# Editing a minibinder against an archaeal acylphosphatase

The surface we are looking at is an exposed β-strand and the helix beside it, on an acylphosphatase from Candidatus Altiarchaeales archaeon HGW-Altiarchaeales-1. A 72-residue minibinder covered it, pairing its second strand with the target's strand and laying its third helix alongside.

The target: MYKIKIKGIVQGVGFRPFIYRECVKRNLNGYVKNTGEGVEVVIDDDIENFTEILKGEIPPLARIESYEIFDLNETDKFNGFKILESSEGKGISFVPADAL

The starting binder: QRLPNGGVLYRITPAPTRKKRRENADYFRRYKERKKREGYSDEDAEYHATMSLMNMLLDETVAAIKRRRANQ

Modelled complex:
């Protein structure tokens, strides 16, 4: 299982729908959601195939500043790929006062 | 970095400091000059050069993940 945190101009620029479409196309299972610091992606397998998305054409208004990749020892599987609300998914996220 | 549950964190950041850019000066200079000749602004050319480095670091990170898991 992998968690990928993406920091930068990645909210309000079509980034989550982009990740959703690319992950569905590649049969990647997990979720994407907004966080207070950017976007969080969780996938249950195939980190190499996921990183190909990030190296490709991202939404034109998006700007990526950094990634964090958590290689987790969990073996749980997801059923499909979903866009989640900020309060859902693996872990707890606090919404900052200025977050959208 | 090791996580409490036995997982690993890999941080992939661009070279945001002048020190790191000096360490990669020839790479950044050549890539940025090429992008400027292609019509990109100075800022956009710098962004593209930075993203090219981050793509290499992503590949290195994937290779490290695969090597670590093969040794488990």
């Amino acid at each position: 299982m992998y968690k990928i945190k993406i920091k930068g101009i990645v909210q309000g620029v079509g980034f989550r729908p982009f990740i959703y479409r690319e992950c569905v196309k590649r049969n990647l299972n997990g979720y994407v959601k907004n966080t207070g610091e950017g976007v969080e992606v969780v996938i249950d397998d195939d980190i190499e195939n996921f990183t190909e998305i990030l190296k490709g054409e991202i939404p034109p208004l998006a700007r990526i500043e950094s990634y964090e990749i958590f290689d987790l020892n969990e073996t749980d599987k997801f059923n499909g790929f979903k866009i989640l609300e900020s309060s859902e998914g693996k872990g707890i996220s606090f919404v900052p006062a200025d977050a959208l | 970095q090791r996580l409490p549950n036995g997982g690993v964190l890999y941080r992939i950041t661009p070279a945001p400091t002048r020190k790191k850019r000096r360490e990669n000066a020839d790479y950044f200079r050549r890539y940025k000059e090429r992008k400027k000749r292609e019509g990109y602004s100075d800022e956009d050319a710098e962004y593209h050069a930075t993203m090219s480095l981050m793509n290499m670091l992503l590949d290195e990170t994937v290779a490290a993940i695969k090597r670590r898991r093969a040794n488990q």

All structures and binding effects here are model predictions, and experiments might show otherwise. Each mutant was compared with the template, the best design up to that point.

## L9I/D59M

Binder Leu9 rested against target Glu68 and Phe70, and binder Asp59 formed a salt bridge with target Lys55. This mutant's complex was predicted to be less tight than the template's. Ile9 kept only Phe70, while Met59 lay against target Thr51. Giving up the charge pair may have hurt.

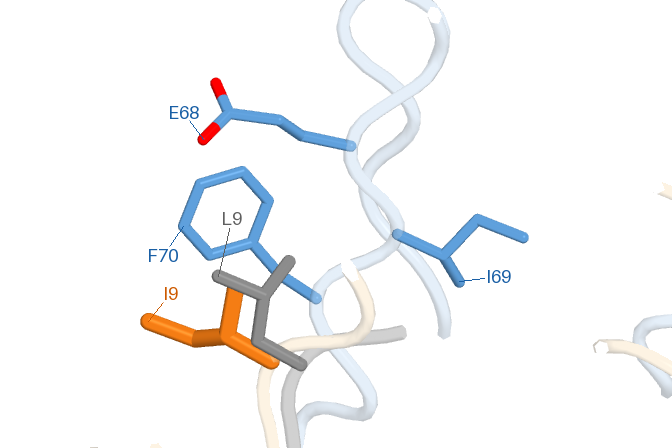
L9I beside target Glu68 and Phe70, with the old side chain gray, the new one orange and target residues blue. Only one of the repeated predictions is pictured each time, with dashes for its possible hydrogen bonds; the description keeps to bonds found in a majority of the models.

## I12T/N55W/I65K

Binder Ile12 touched target Tyr67 and Ile69, binder Asn55 met target Lys55, and binder Ile65 leaned on target Tyr2 and Ile47. The predicted effect was much weaker binding. No reliable pose emerged, perhaps because greasy contacts had turned polar or charged.

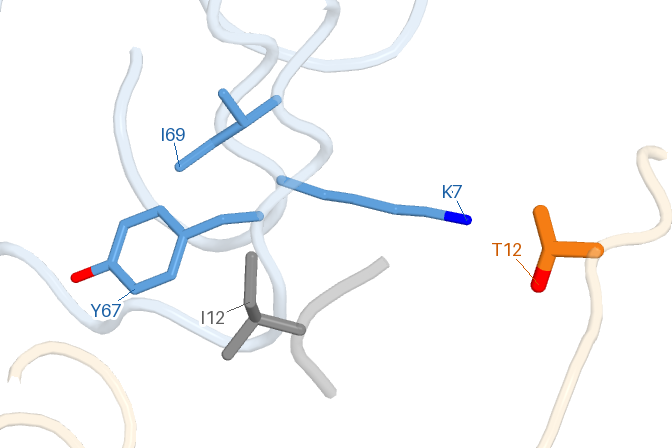
I12T, overlaid on the template's pose, near target Tyr67 and Ile69.

## L9M/R69I

Besides Leu9, this mutant replaced binder Arg69, which hydrogen-bonded to target Tyr2 and the Leu72 backbone and paired with target Asp71. Predicted affinity fell. Met9 held Phe70 but lost Glu68, and Ile69 only grazed Tyr2. A hydrocarbon side chain presumably could not replace arginine's polar network.

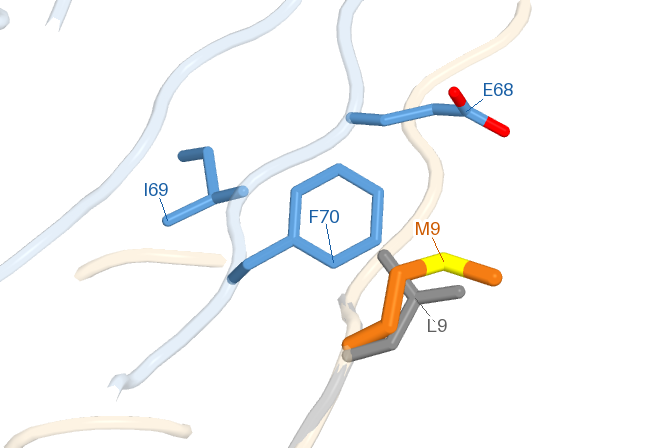
L9M beside target Glu68 and Phe70.

## V8Q/R69K

Binder Val8 paired its backbone with target Asp71, where Arg69 made its salt bridge. The modelled complex was far less tight than the template's. The pose shifted, both new residues merely brushed the target, and binder Tyr10 took over the pairing with Asp71. Positive charge alone was apparently not enough, though Gln8 may share the blame.

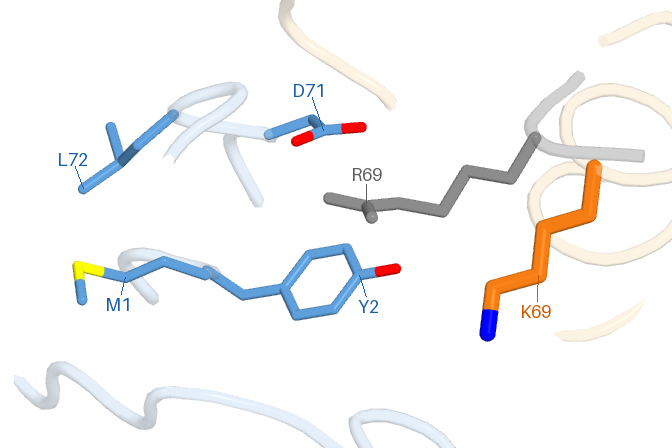
R69K near target Tyr2, Asp71 and Leu72.

## L9P/P16T/T61I

In the binder, Leu9 lay on target Glu68 and Phe70, Pro16 had no lasting contact, and Thr61 skimmed target Ile69. Binding was expected to get much weaker. The pose moved, with Pro9 against target Leu72 and Phe94, Ile61 against Ile69, and Thr16 still free. Proline lacks a backbone NH and suits strands poorly, which probably disturbed the pairing.

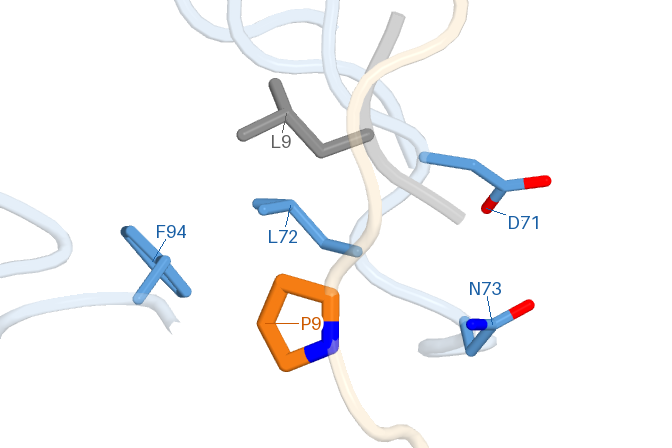
L9P near target Leu72 and Phe94, with the old binder overlaid on the new pose.

## G7D/L9P/K66L

Along with Leu9, the edits reached binder Gly7, which brushed target Asp71 and Asn73, and binder Lys66, salt-bridged to target Glu48. Computed affinity fell steeply. Asp7 found no stable partner, Pro9 touched Phe70, and Leu66 met Glu48 without a charge. Backbone bonds to Asp71 and Asn73 vanished, again suggesting that proline disrupted the strand.

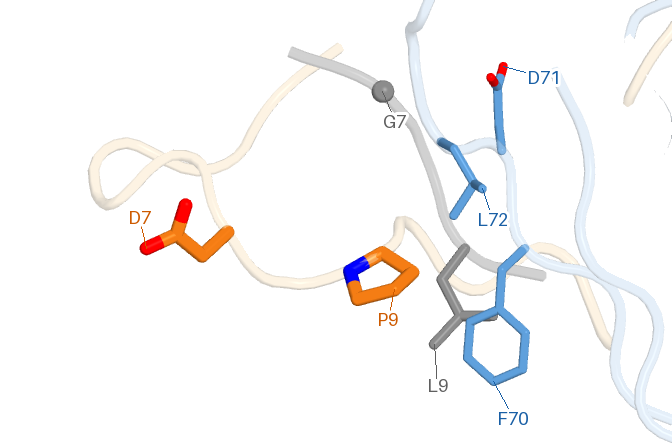
L9P and G7D near target Phe70, Asp71 and Leu72, with the old binder overlaid on the new pose.

## I12H/I65K

Binder Ile12 and Ile65 covered target Tyr67 and Ile69, and Tyr2 and Ile47, respectively. The complex was predicted to be far less tight than the template's, and the binder could not be placed reliably. Lys65 was common to both such results, so a charge on that hydrophobic patch is a suspect, although position 12 changed each time too.

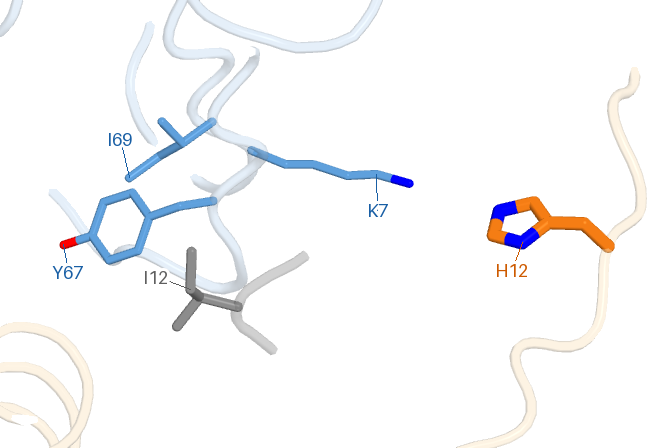
I12H, overlaid on the template's pose, near target Tyr67 and Ile69.

## L9Q/P16S/H48L

Binder Leu9 spanned target Glu68 and Phe70, while binder Pro16 and His48 had no regular partner. The predicted effect was stronger binding, and this mutant became the template. Gln9 kept Phe70 and hydrogen-bonded to Glu68; Ser16 and Leu48 stayed off the target. Glutamine plausibly suits this mixed site, with its stem against the ring and its amide toward the acid, though the other edits could have helped indirectly.

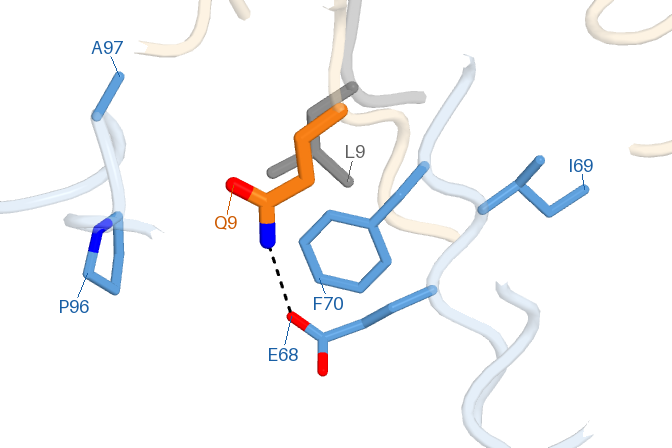
L9Q beside target Glu68 and Phe70.

## V8R/M51R

Binder Val8 made its backbone pairing with target Asp71, and binder Met51 lay against target Ile64 and Tyr67. Predicted affinity held about steady, so the template stayed. Arg8 preserved the pairing, while Arg51 touched target Ile58 and hydrogen-bonded to the backbone at target Leu54 and Gly56. The new contacts may simply have offset the old.

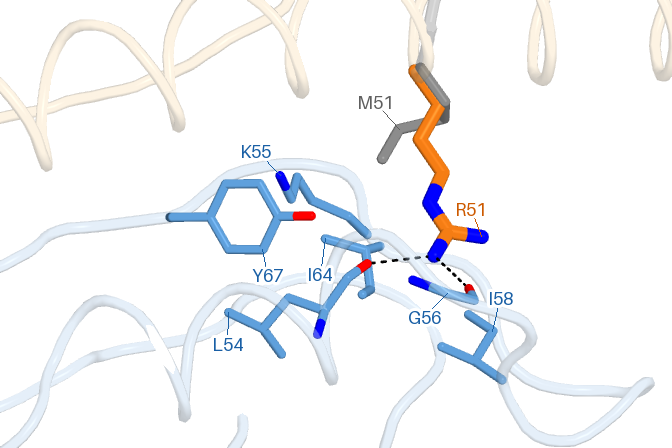
M51R among target Leu54, Gly56, Ile58, Ile64 and Tyr67.

## Q1R/G7Q/L58Q

In the binder, Gln1 had no persistent contact, Gly7 skimmed target Asp71 and Asn73, and Leu58 sat against target Thr51 and Lys55. The modelled complex was much less tight than the template's, with no dependable pose. A polar group in place of that interface leucine is one plausible cause.

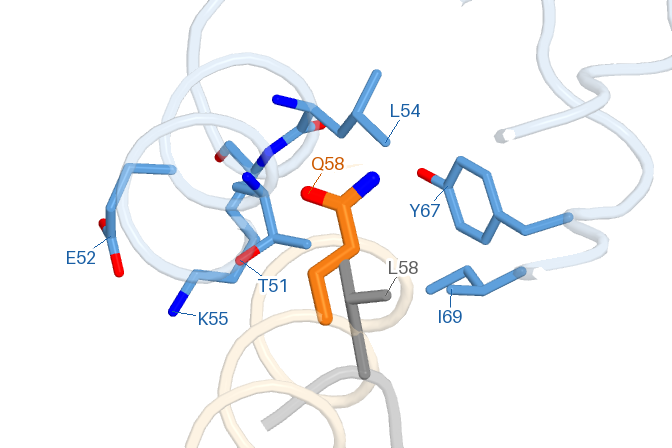
L58Q, overlaid on the template's pose, near target Thr51, Lys55 and Tyr67.

## L3I/Y47F/D59N

Binder Leu3 touched target Phe70, binder Tyr47 lay along target Arg63 and hydrogen-bonded to the target's Ile64 backbone, and binder Asp59 paired with target Lys55. Binding was expected to weaken greatly. Ile3 lost contact, Phe47 kept only Arg63, and Asn59 made just a hydrogen bond to Lys55. Binder Asp44 also lost its salt bridge to Arg63, so several small losses probably added up.

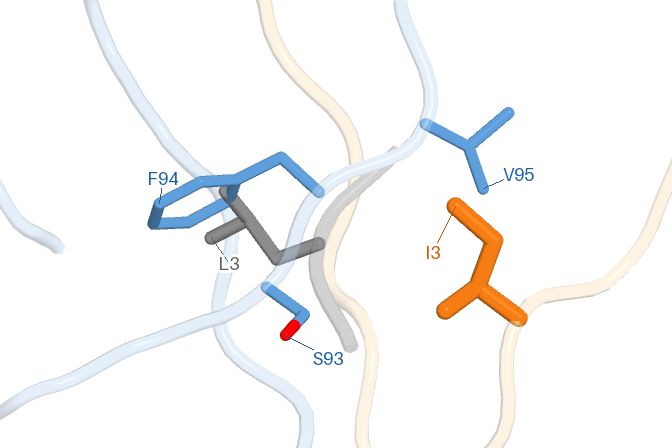
L3I near target Ser93, Phe94 and Val95, with the old binder overlaid on the new pose.

## G7D/A64R

Binder Gly7 had only glancing contact with target Asp71 and Asn73, and binder Ala64 had no steady partner. Predicted affinity rose, and both edits entered the template. Asp7 rested against target Leu72 and hydrogen-bonded to the Asn73 backbone, while Arg64 stayed clear of the target. Asp7 may secure the end of the strand pairing, provided the strand is intact, as it seemingly was not beside Pro9. Arg64's share is unknown.

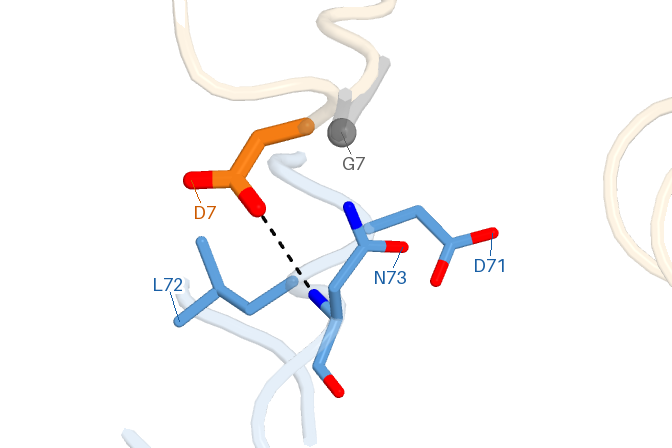
G7D beside target Asp71, Leu72 and Asn73.

## R11Q/Y47L/R69V

In the binder, Arg11 now only brushed target Tyr67 and Glu68, Tyr47 held target Arg63 and Ile64, and Arg69 engaged target Tyr2 and Asp71. The complex was computed to be far less tight than the template's. Gln11 remained marginal, Leu47 lost the hydrogen bond, and Val69 hardly reached its partners. Losing polar anchors at both ends of the helical contact probably explains it.

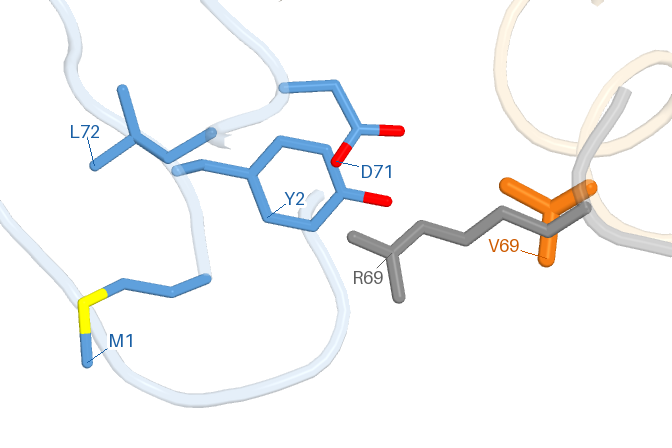
R69V near target Tyr2 and Asp71.

## D7M/M54H/R69M

Binder Asp7 held target Leu72 and Asn73, binder Met54 leaned on target Tyr67, and binder Arg69 bridged target Tyr2 and Asp71. The predicted effect was much weaker binding. Without a trustworthy pose, we can only suspect that methionine supplied neither Asp7's hydrogen bond nor Arg69's salt bridge.

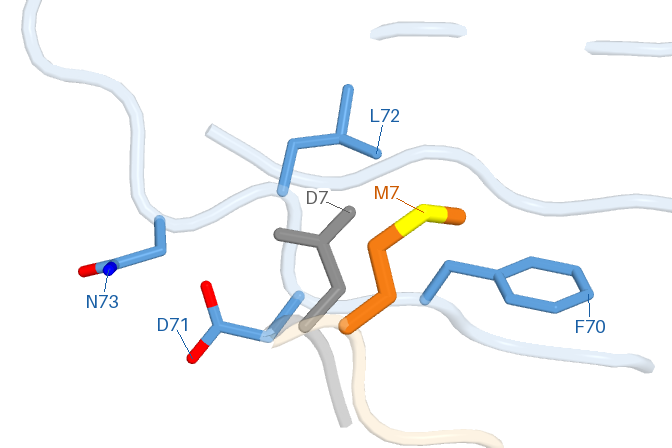
D7M near target Leu72 and Asn73.

## L3Y/D44L/I65L

In the binder, Leu3 touched target Phe70, Asp44 paired with target Arg63, and Ile65 covered target Tyr2 and Ile47. Modelled affinity fell. Tyr3 kept Phe70, and Leu65 kept its partners and added target Asp71. But Leu44 scarcely met Arg63, and binder Arg69 lost its hydrogen bond to Tyr2; those polar losses may have been decisive.

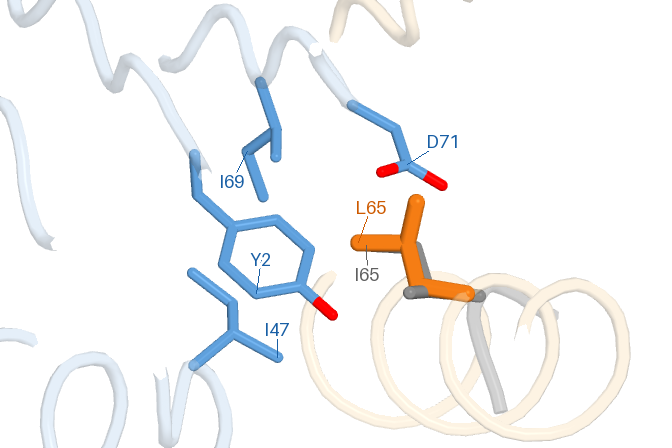
L3Y's companion edit I65L beside target Tyr2, Ile47 and Asp71.

## L58K/K66L

Binder Leu58 now nestled against target Leu54 and Tyr67, and binder Lys66 paired with target Glu48. The complex was predicted to be much less tight than the template's, and no convincing pose was found. Like glutamine earlier, lysine probably suited the leucine's site poorly, and the charge pair was removed as well.

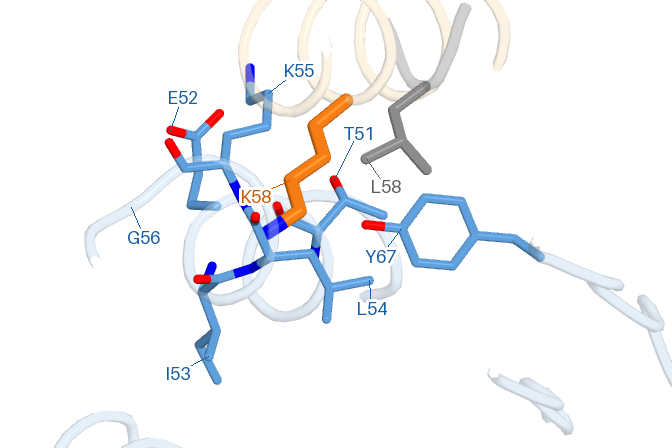
L58K, overlaid on the template's pose, near target Leu54, Lys55 and Tyr67.

## Y47F/R69E

Binder Tyr47 engaged target Arg63 and Ile64, and binder Arg69 engaged target Tyr2 and Asp71. Binding was expected to become far weaker. Phe47 again lost the hydrogen bond, and binder Asp44 its salt bridge. Glu69 still bonded to Tyr2 but put a negative charge near Asp71, likely turning attraction into repulsion.

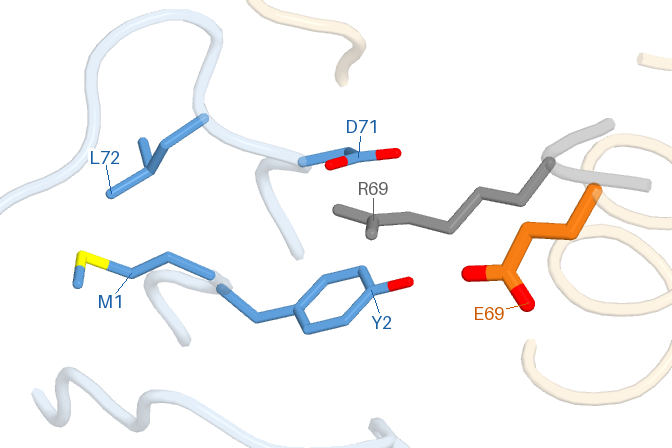
R69E beside target Tyr2 and Asp71.

## T13W/P14A/I65V

Binder Thr13 and Pro14 grazed target Glu65 and Ser66, while binder Ile65 lay on target Tyr2 and Ile47. Computed affinity dropped sharply. Trp13 met Ser66 and Ala14 paired its backbone with Glu65, but Val65 lost Ile47, and binder Leu58 moved off target Tyr67. Valine may be too short, though the contacts hardly explain so large a drop.

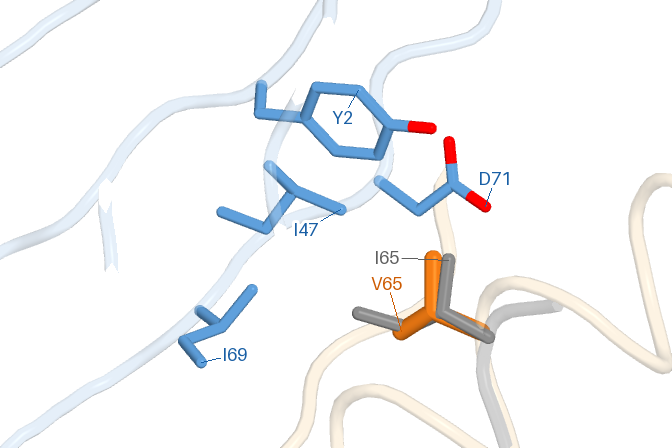
I65V near target Tyr2 and Ile47.

## What this target wants

The best design combined L9Q/P16S/H48L with G7D/A64R. It was predicted to bind far better than the starting binder, with a confidently modelled interface.

Its sequence: QRLPNGDVQYRITPASTRKKRRENADYFRRYKERKKREGYSDEDAEYLATMSLMNMLLDETVARIKRRRANQ

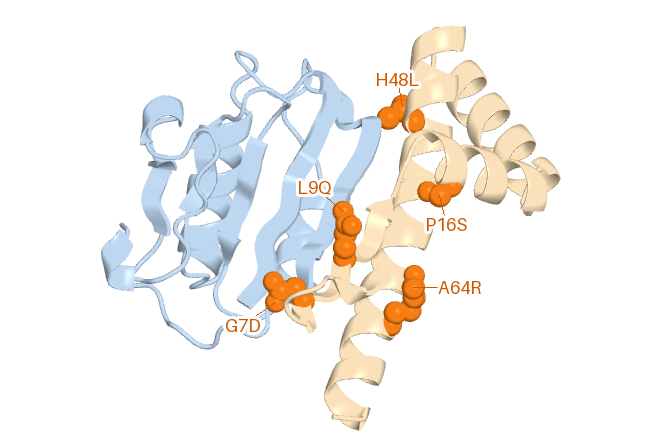
The final complex, with the target pale blue, the binder pale orange and the changed side chains as orange spheres.

Since edits always came in groups, the lessons for single positions are inferences. The predictions favor an unbroken strand, with binder residues 8, 10 and 12 pairing with target Asp71, Ile69 and Tyr67. Along it, they favor glutamine at binder position 9, for target Glu68 and Phe70, and aspartate at 7, for the target's Asn73 backbone.

On the binder's helix, they favor a hydrophobic center, with Leu58 against target Leu54 and Tyr67, and Ile65 against target Tyr2 and Ile47. Around it belong polar anchors: binder Asp44 and Tyr47 for target Arg63 and Ile64, binder Asp59 for target Lys55, binder Lys66 for target Glu48, and binder Arg69 for target Tyr2 and Asp71.

Arginines at binder positions 8 and 51 were tolerated together. The predictions argue against proline within the strand, polar or charged side chains at binder positions 12, 58 and 65, removing Tyr47's hydroxyl, and every replacement tried for Arg69, even lysine.